# Mutating a nanobody against a Mollisiaceae protein

The target was a nucleoside 2-deoxyribosyltransferase domain-containing protein from Mollisiaceae.

Target sequence: MSEPHSKFKLIRAPQPYPTTQPIVFLSGTIHYSSATDWRGHVSSSLSHLPITVLNPHRADWDSSWKEDIKFQPFKDQVNWELAGMEAADMLAVYFGTNTEAPITLMELGLAAREKGKKCVVACVDGYKKKGNVQVVCERYAIEVVSNEEELGKAVLVKLKELGVEGA

Starting nanobody, numbered sequentially along the chain: QVQLQESGGGLVQPGGSLRLSCAASGFTVSDYNMRWYRQAPGEEREFVAFISGIGGITNYADSVKGRFTISRDNGKNTLYLQMNSLKPEDTAVYFCVANLRDGPASWGQGTQVTVSS

Structure prediction before any mutation:
């Protein structure tokens, strides 16, 4: 693997991040199998570029947290994610086989309605709502690919459109 | 067709102020992430300020933080850069930029800012 670009940044929730360079937000379900580390794969495939990658997955997530708007740590995480999506120049969205991904579906809906938001979706065979995702993406001119490798490549093409050096 | 046109540049003394405008046509500025960049002769293009489409999140290069403010007026479909406490180092051509869903980013033609006594 090549060495990361000196300006490349991988930022995990809840860390602050600059918007001084293009931002890619990683949206998608977490597979509990190591064979499906799509976020790691995509991040690595972009690490040669002067960009910021936002990864909402955090190792210190407390499984006892209530998913309730009145519980501040949960609300802070969701607000971090929403702000990151708003600040991002692009979303890379992943729908994994045998996942429900309700939050990812919501995030795709938000991104699809933003006219100036680049978006690429990987929707693998076996995702339960693949047909709905495909129809939504067709309506809003969002590219759909079949796996994490294709997702990384499609993101590179979109970064070239943004004028990212080295893309 | 998306078009951006900057204006408001000029010659100003150190410590002075200018307000740059970036008039947009073919799109609504509040739907798009937008940035100001600047470029001095012989130098690489430098990020100056950012504003998100949704949420209005702003950020600034360290060199301008506290002195410059990015904003927009949706009624006039215009992006602004308010520049206060100007320094000779701020001398550059200033560009506004909009990122698009498809295709290359849309760039304005630029407006010259010169800070000199």
């Amino acid at each position: 693997m090549s060495e990361p670009h000196s300006k490349f940044k991988l930022i995990r929730a809840p860390q602050p991040y600059p918007t001084t360079q293009p931002i890619v937000f990683l949206s998608g379900t977490i597979h509990y199998s190591s064979a499906t580390d799509w976020r790691g794969h995509v991040s690595s495939s972009l690490s040669h570029l002067p960009i910021t990658v936002l990864n909402p997955h955090r190792a210190d997530w407390d499984s006892s947290w209530k998913e309730d708007i009145k519980f501040q740590p949960f609300k802070d995480q969701v607000n971090w994610e929403l702000a990151g999506m708003e600040a991002a120049d692009m979303l890379a969205v992943y729908f994994g086989t045998n996942t429900e991904a309700p939050i990812t579906l919501m995030e795709l809906g938000l991104a699809a309605r933003e006219k100036g938001k680049k978006c690429v979706v990987a929707c693998v065979d076996g995702y339960k709502k693949k047909g709905n995702v495909q129809v939504v993406c067709e309506r809003y001119a969002i590219e759909v690919v079949s796996n994490e490798e294709e997702l990384g490549k499609a993101v590179l093409v979109k970064l070239k459109e943004l004028g990212v050096e080295g893309a | 067709q998306v078009q951006l046109q900057e204006s408001g540049g000029g010659l100003v003394q150190p410590g002075g102020s200018l307000r740059l405008s970036c008039a947009a046509s073919g799109f609504t500025v509040s739907d798009y992430n937008m940035r100001w960049y600047r470029q001095a002769p012989g130098e690489e293009r430098e990020f100056v300020a950012f504003i998100s489409g949704i949420g209005g999140i702003t950020n600034y290069a360290d060199s301008v933080k506290g002195r410059f403010t990015i904003s927009r007026d949706n009624g006039k479909n215009t992006l602004y850069l308010q520049m206060n406490s100007l320094k000779p180092e701020d001398t550059a051509v200033y560009f506004c930029v909009a990122n698009l869903r498809d295709g290359p980013a849309s760039w304005g033609q630029g407006t010259q800012v010169t800070v000199s006594s």

Every structure and binding outcome below was computed, and none was measured.

## 1. Arg35→Lys, Ser52→Arg and Arg101→Glu

This mutant's affinity was estimated to be far lower than that of the starting design. It could not be placed reliably on the target. Originally, binder Arg35 formed a salt bridge with target Asp89, binder Ser52 made little contact, and binder Arg101 hydrogen-bonded to the target backbone at Ala111, Ala112, Glu114, Lys117 and Tyr140. A glutamate side chain cannot donate such bonds, although any of the mutations could have contributed.

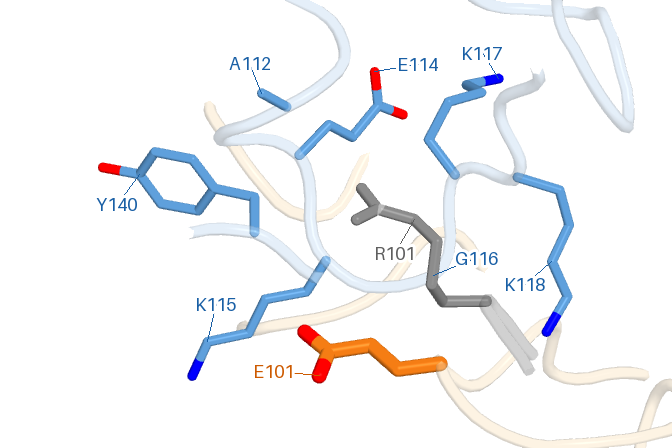
Arg101→Glu, with the old side chain gray, the new one orange and target residues, including Ala112, Glu114 and Tyr140, blue. Dashes in these pictures mark polar contacts in a single prediction; the description keeps to bonds found in a majority of the models.

## 2. Asn33→Gly, Arg35→Tyr and Phe50→Trp

Together, these mutations amounted to a large downgrade in predicted binding. Again, no dependable binding geometry emerged. Binder Asn33 had hydrogen-bonded to the backbone of target Ala88, binder Arg35 had paired with target Asp89, and binder Phe50 had rested against target Thr19 and Ala87. Losing an amide and a charge while enlarging a ring may have disturbed too much at once.

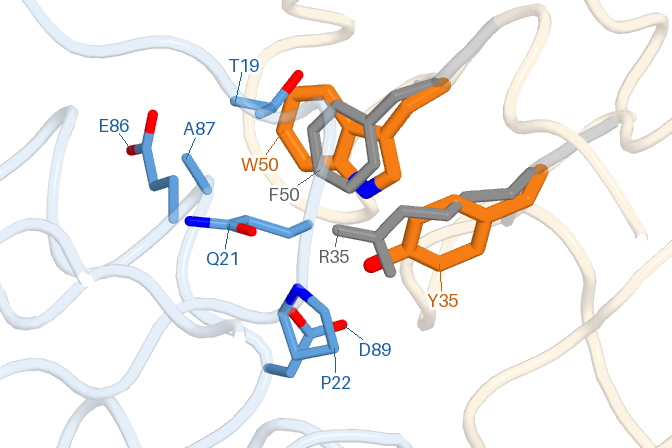
Arg35→Tyr and Phe50→Trp, laid onto the earlier design's pose, with target residues including Thr19, Ala87 and Asp89.

## 3. Tyr32→Leu and Asp102→Arg

The computed effect of this pair on binding was roughly null, and it was not kept. Binder Leu32 retained the tyrosine's contact with target Lys115 but not with Gly116. Reversing the charge at binder position 102 removed a salt bridge to target Lys158 and left only glancing contacts, suggesting that the bridge contributed little.

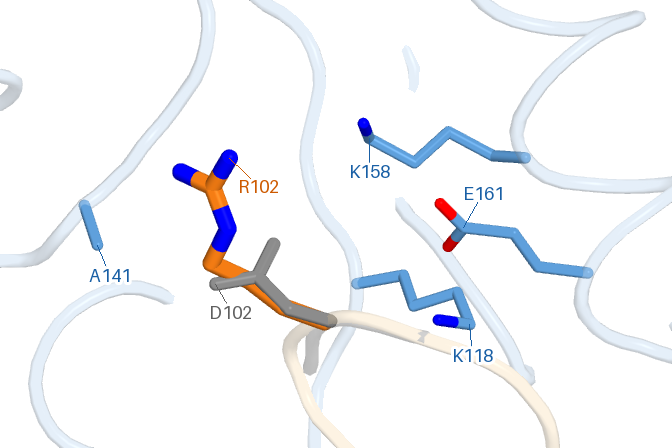
Asp102→Arg with target Lys118, Ala141, Lys158 and Glu161.

## 4. Tyr32→Ala

Tyr32→Ala was predicted to be about neutral for binding, so the starting design remained the best so far. Alanine gave up the ring's packing against target Lys115 and Gly116, and the bridge from binder Asp102 to target Lys158 also disappeared. A large side chain at this CDR1 position appeared dispensable.

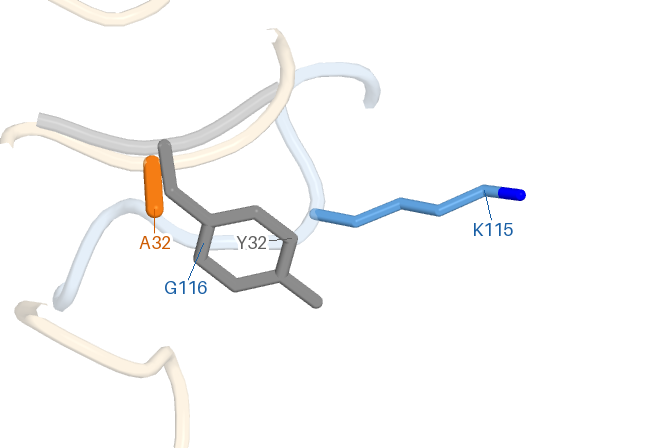
Tyr32→Ala with target Lys115 and Gly116.

## 5. Asp31→Glu, Tyr32→His and Ile57→Arg

In a word, the prediction for this mutant was better, and all three mutations were carried forward. In CDR1, binder Asp31 had touched target Lys115 and shared a backbone hydrogen bond with target Gly116; the longer glutamate instead formed a salt bridge with that lysine. Binder His32 kept only the packing against target Gly116.

In CDR2, binder Arg57 preserved the isoleucine's contact with target Ala83 and added a salt bridge to target Glu86. Better charge pairing was a plausible explanation, but the individual contributions could not be separated here.

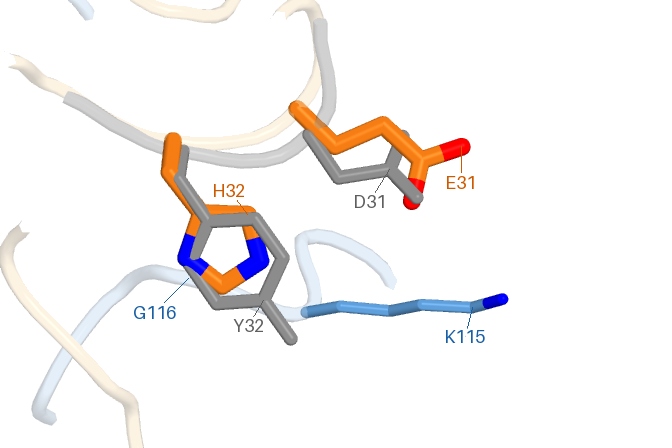
Asp31→Glu and Tyr32→His with target Lys115 and Gly116.

## 6. Arg101→Tyr and Asp102→Trp

Following these CDR3 mutations, the modelled complex was far less stable than that of the best design so far. Binder Tyr101 lay against target Lys115, Gly116 and Lys117 but reproduced none of the arginine's hydrogen bonds. Binder position 102 only grazed the target as either residue. The lost bonding network was the likelier cause, though the bulky tryptophan could also have mattered.

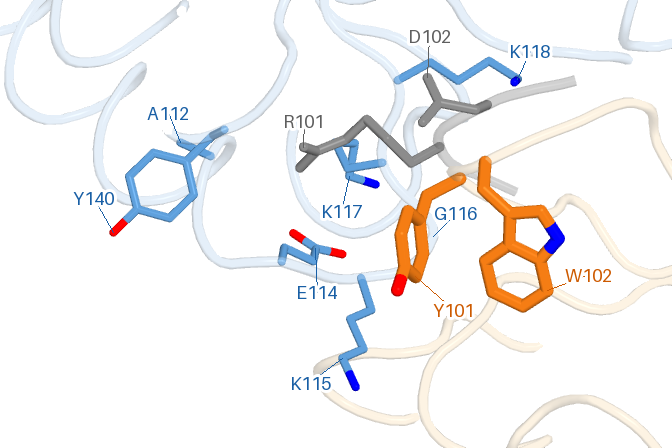
Arg101→Tyr and Asp102→Trp with target residues including Lys115, Gly116, Lys117 and Lys118.

## 7. Gly103→Ser

The Gly103→Ser mutant's affinity was estimated to be lower than that of the best design so far. The backbone of binder Gly103 had hydrogen-bonded to target Lys118 and Glu161, and serine kept only the bond to Lys118. Glycine's conformational freedom may have let CDR3 reach both. New packing between binder Ala105 and target Leu162 apparently did not compensate.

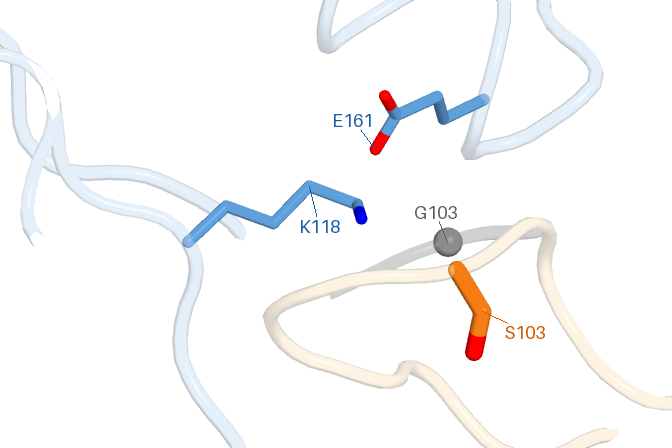
Gly103→Ser with target Lys118 and Glu161.

## 8. Ile54→Gln, Arg57→Lys and Arg101→Lys

This combination was best thought of as neutral for predicted binding, and it was set aside. Binder Gln54 still touched target Glu86 but no longer Glu114, and binder Lys57 lost the contacts with target Ala83 and Glu86. Binder Lys101 leaned on target Lys115 and Gly116, keeping only the hydrogen bond to the backbone of target Tyr140.

Elsewhere, binder Glu31 lost its salt bridge, while binder Asn33 gained a hydrogen bond to target Asp89. The contacts did not explain why so many losses cost so little.

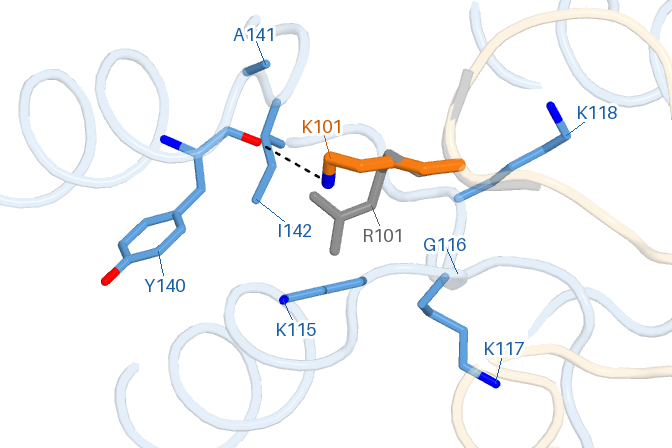
Arg101→Lys with target residues including Lys115, Gly116 and Tyr140.

## 9. Arg57→Met

The computed effect of Arg57→Met on binding was essentially null, so arginine stayed. Methionine gave up the packing against target Ala83 and the salt bridge with Glu86, settling against target Ala87 instead. A long, flexible nonpolar side chain could apparently stand in for the charged one.

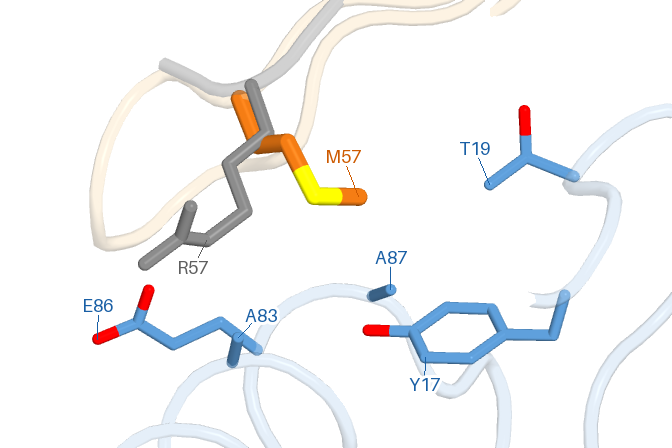
Arg57→Met with target residues including Ala83, Glu86 and Ala87.

## 10. His32→Glu

His32→Glu was predicted to be strongly unfavorable for binding. Histidine had rested against target Gly116, whereas glutamate only brushed target Lys115 and Gly116. Lost packing alone was a poor explanation, since alanine had been tolerated here. More likely, an unpaired negative charge next to binder Glu31 was costly, as it formed no salt bridge with the nearby target lysine.

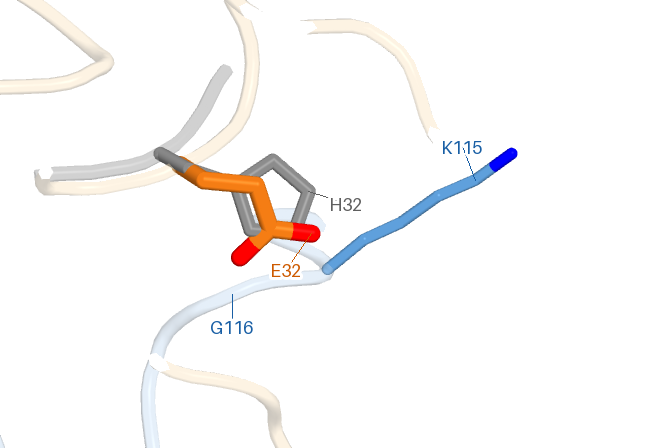
His32→Glu with target Lys115 and Gly116.

## 11. Ile54→Leu

Summed up in a word, the prediction for Ile54→Leu was neutral, and isoleucine was retained. Both isomers packed against target Glu86 and Glu114, as suited their similar size and nonpolar character. The leucine's backbone added a hydrogen bond to target Glu114, without a clear computed benefit.

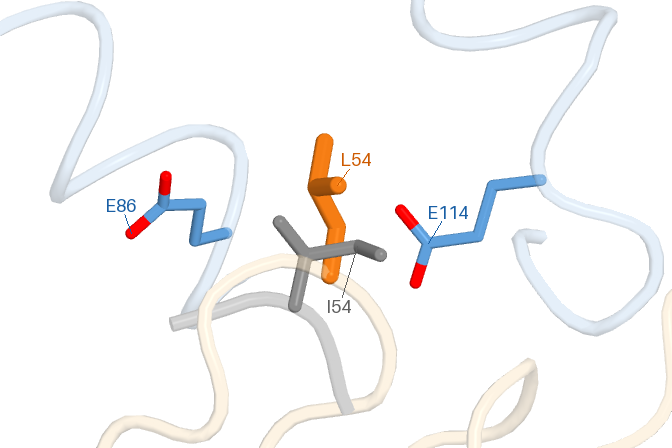
Ile54→Leu with target Glu86 and Glu114.

## 12. Val29→Ile and Arg101→Lys

Following this pair of mutations, the complex was predicted to be more stable, and the mutant became the best design so far. Binder position 29, in CDR1, made no lasting target contact before or after. Binder Lys101 replaced the arginine's broad network with packing against target Gly116 and a hydrogen bond to the backbone of target Tyr140. Binder Glu31 exchanged its salt bridge with target Lys115 for a bond to that residue's backbone.

These contacts did not account for the gain. Isoleucine might have supported CDR1 from within, but neither mutation was tested alone.

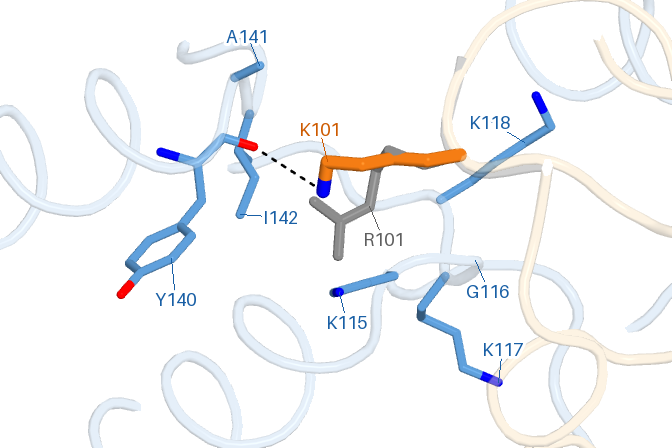
Arg101→Lys with target residues including Gly116, Lys117 and Tyr140.

## 13. Phe50→Ile, Ile54→Leu and Arg57→Gly

This CDR2 mutant's affinity was estimated to be far below that of the best design so far. Binder Ile50 scarcely reached target Thr19 and lost Ala87, binder Leu54 touched only target Glu114, and binder Gly57 made no persistent contact. Because leucine had been tolerated at position 54, the smaller side chains at 50 and 57 were the likelier causes.

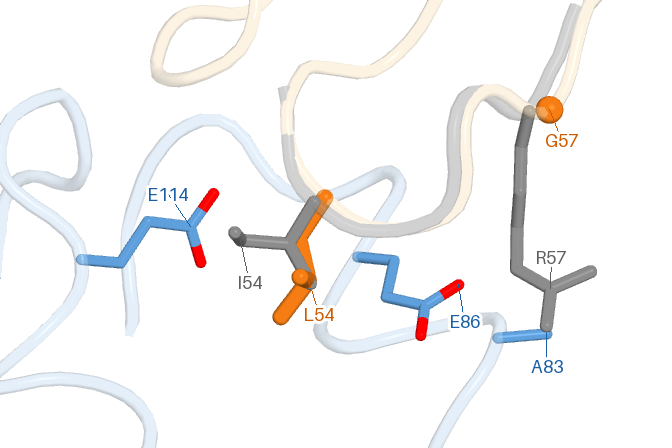
Ile54→Leu and Arg57→Gly with target Ala83, Glu86 and Glu114.

## 14. Phe50→Leu

Phe50→Leu represented a large downgrade in predicted binding. The phenyl ring had spanned target Thr19, in a loop, and Ala87, in a helix, while leucine reached only Thr19. Binder Glu31 also lost its bond to the backbone of target Lys115. Hydrophobicity alone seemed insufficient at this position, which probably needed the ring's reach and flat shape.

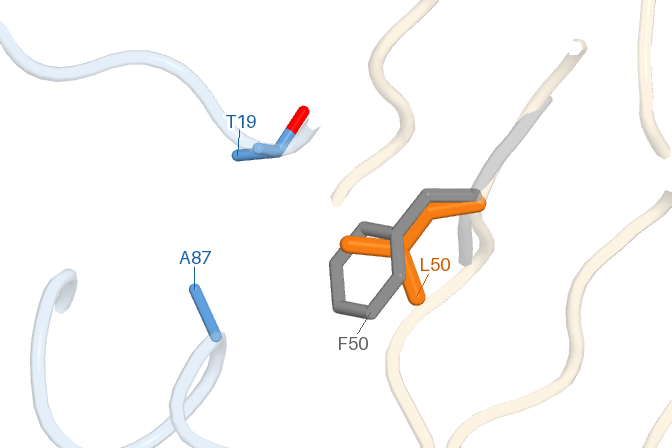
Phe50→Leu with target Thr19 and Ala87.

## 15. Ser52→Thr

The computed effect of Ser52→Thr on binding was favorable, and the mutation was carried forward. Serine at this CDR2 position had only skimmed target Glu86 and Ala87, whereas threonine packed against both. Its extra methyl group probably filled a small gap beside the target helix, outweighing the loss of a hydrogen bond between binder Asn59 and target Thr19.

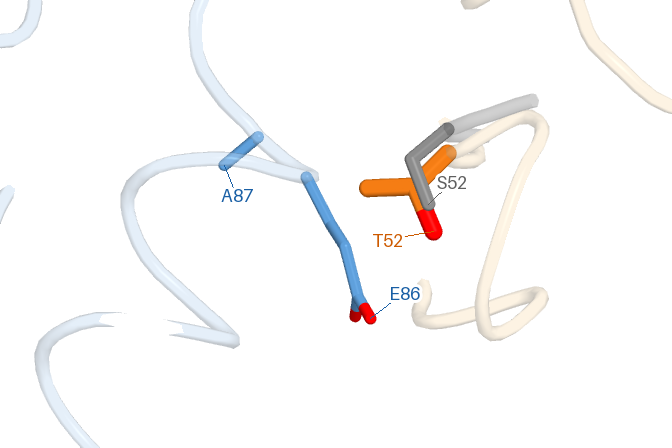
Ser52→Thr with target Glu86 and Ala87.

## 16. Arg57→Ile

Arg57→Ile, a return to the starting residue, was predicted to be unfavorable for binding and was not kept. In the best design so far, arginine packed against target Ala83 and Glu86, hydrogen-bonded to the former's backbone and formed a salt bridge with the latter. Isoleucine retained only the packing against Ala83. Since uncharged methionine had been tolerated earlier, the shorter, branched shape may have mattered more than the missing charge.

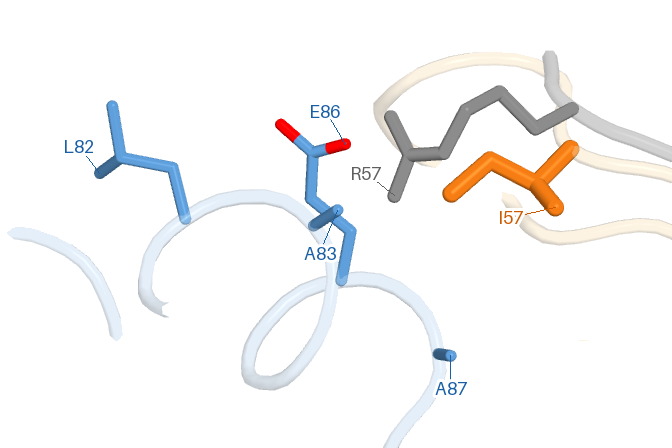
Arg57→Ile with target Leu82, Ala83, Glu86 and Ala87.

## The final design

Mutant 15 was the best overall, with a confidently modelled interface and far better predicted binding than the start. It carried Val29→Ile, Asp31→Glu, Tyr32→His, Ser52→Thr, Ile57→Arg and Arg101→Lys.

Final sequence: QVQLQESGGGLVQPGGSLRLSCAASGFTISEHNMRWYRQAPGEEREFVAFITGIGGRTNYADSVKGRFTISRDNGKNTLYLQMNSLKPEDTAVYFCVANLKDGPASWGQGTQVTVSS

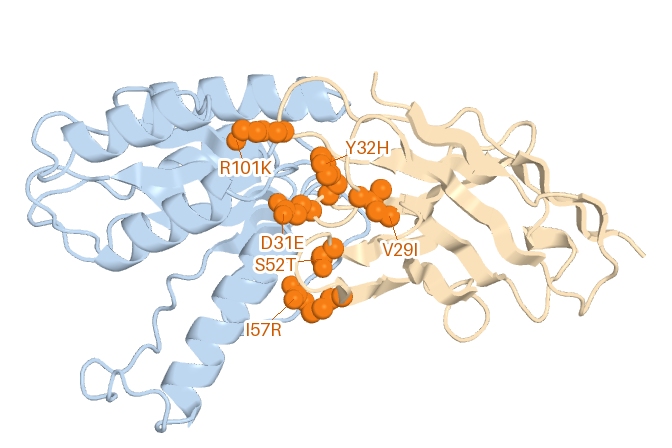
The whole final complex, with the target pale blue, the binder pale orange and side chains that differ from the start as orange spheres.

## What this target wanted from a binder

The predictions favored close CDR2 packing against the target helix bearing Ala83, Glu86 and Ala87. On the binder, that meant phenylalanine at 50, threonine at 52 and a long, flexible side chain such as arginine or methionine at 57. Position 54 accepted isoleucine or leucine.

Along the target stretch from Lys115 to Lys118, the favored binders had glutamate at 31, a non-acidic residue at 32, a positive hydrogen-bond donor at 101 and glycine at 103. The preferences at 31 and 101, like that for isoleucine at 29, rested on combined mutations only. Near target Ala88 and Asp89, the polar binder residues Asn33, Arg35 and Asn99 were present in every improved design, though none was tested alone.

The predictions argued most directly against binder glutamate at 32, leucine at 50, isoleucine at 57 and serine at 103. With less certainty, they also discouraged glutamate or tyrosine at 101, and shrinking several CDR2 side chains at once.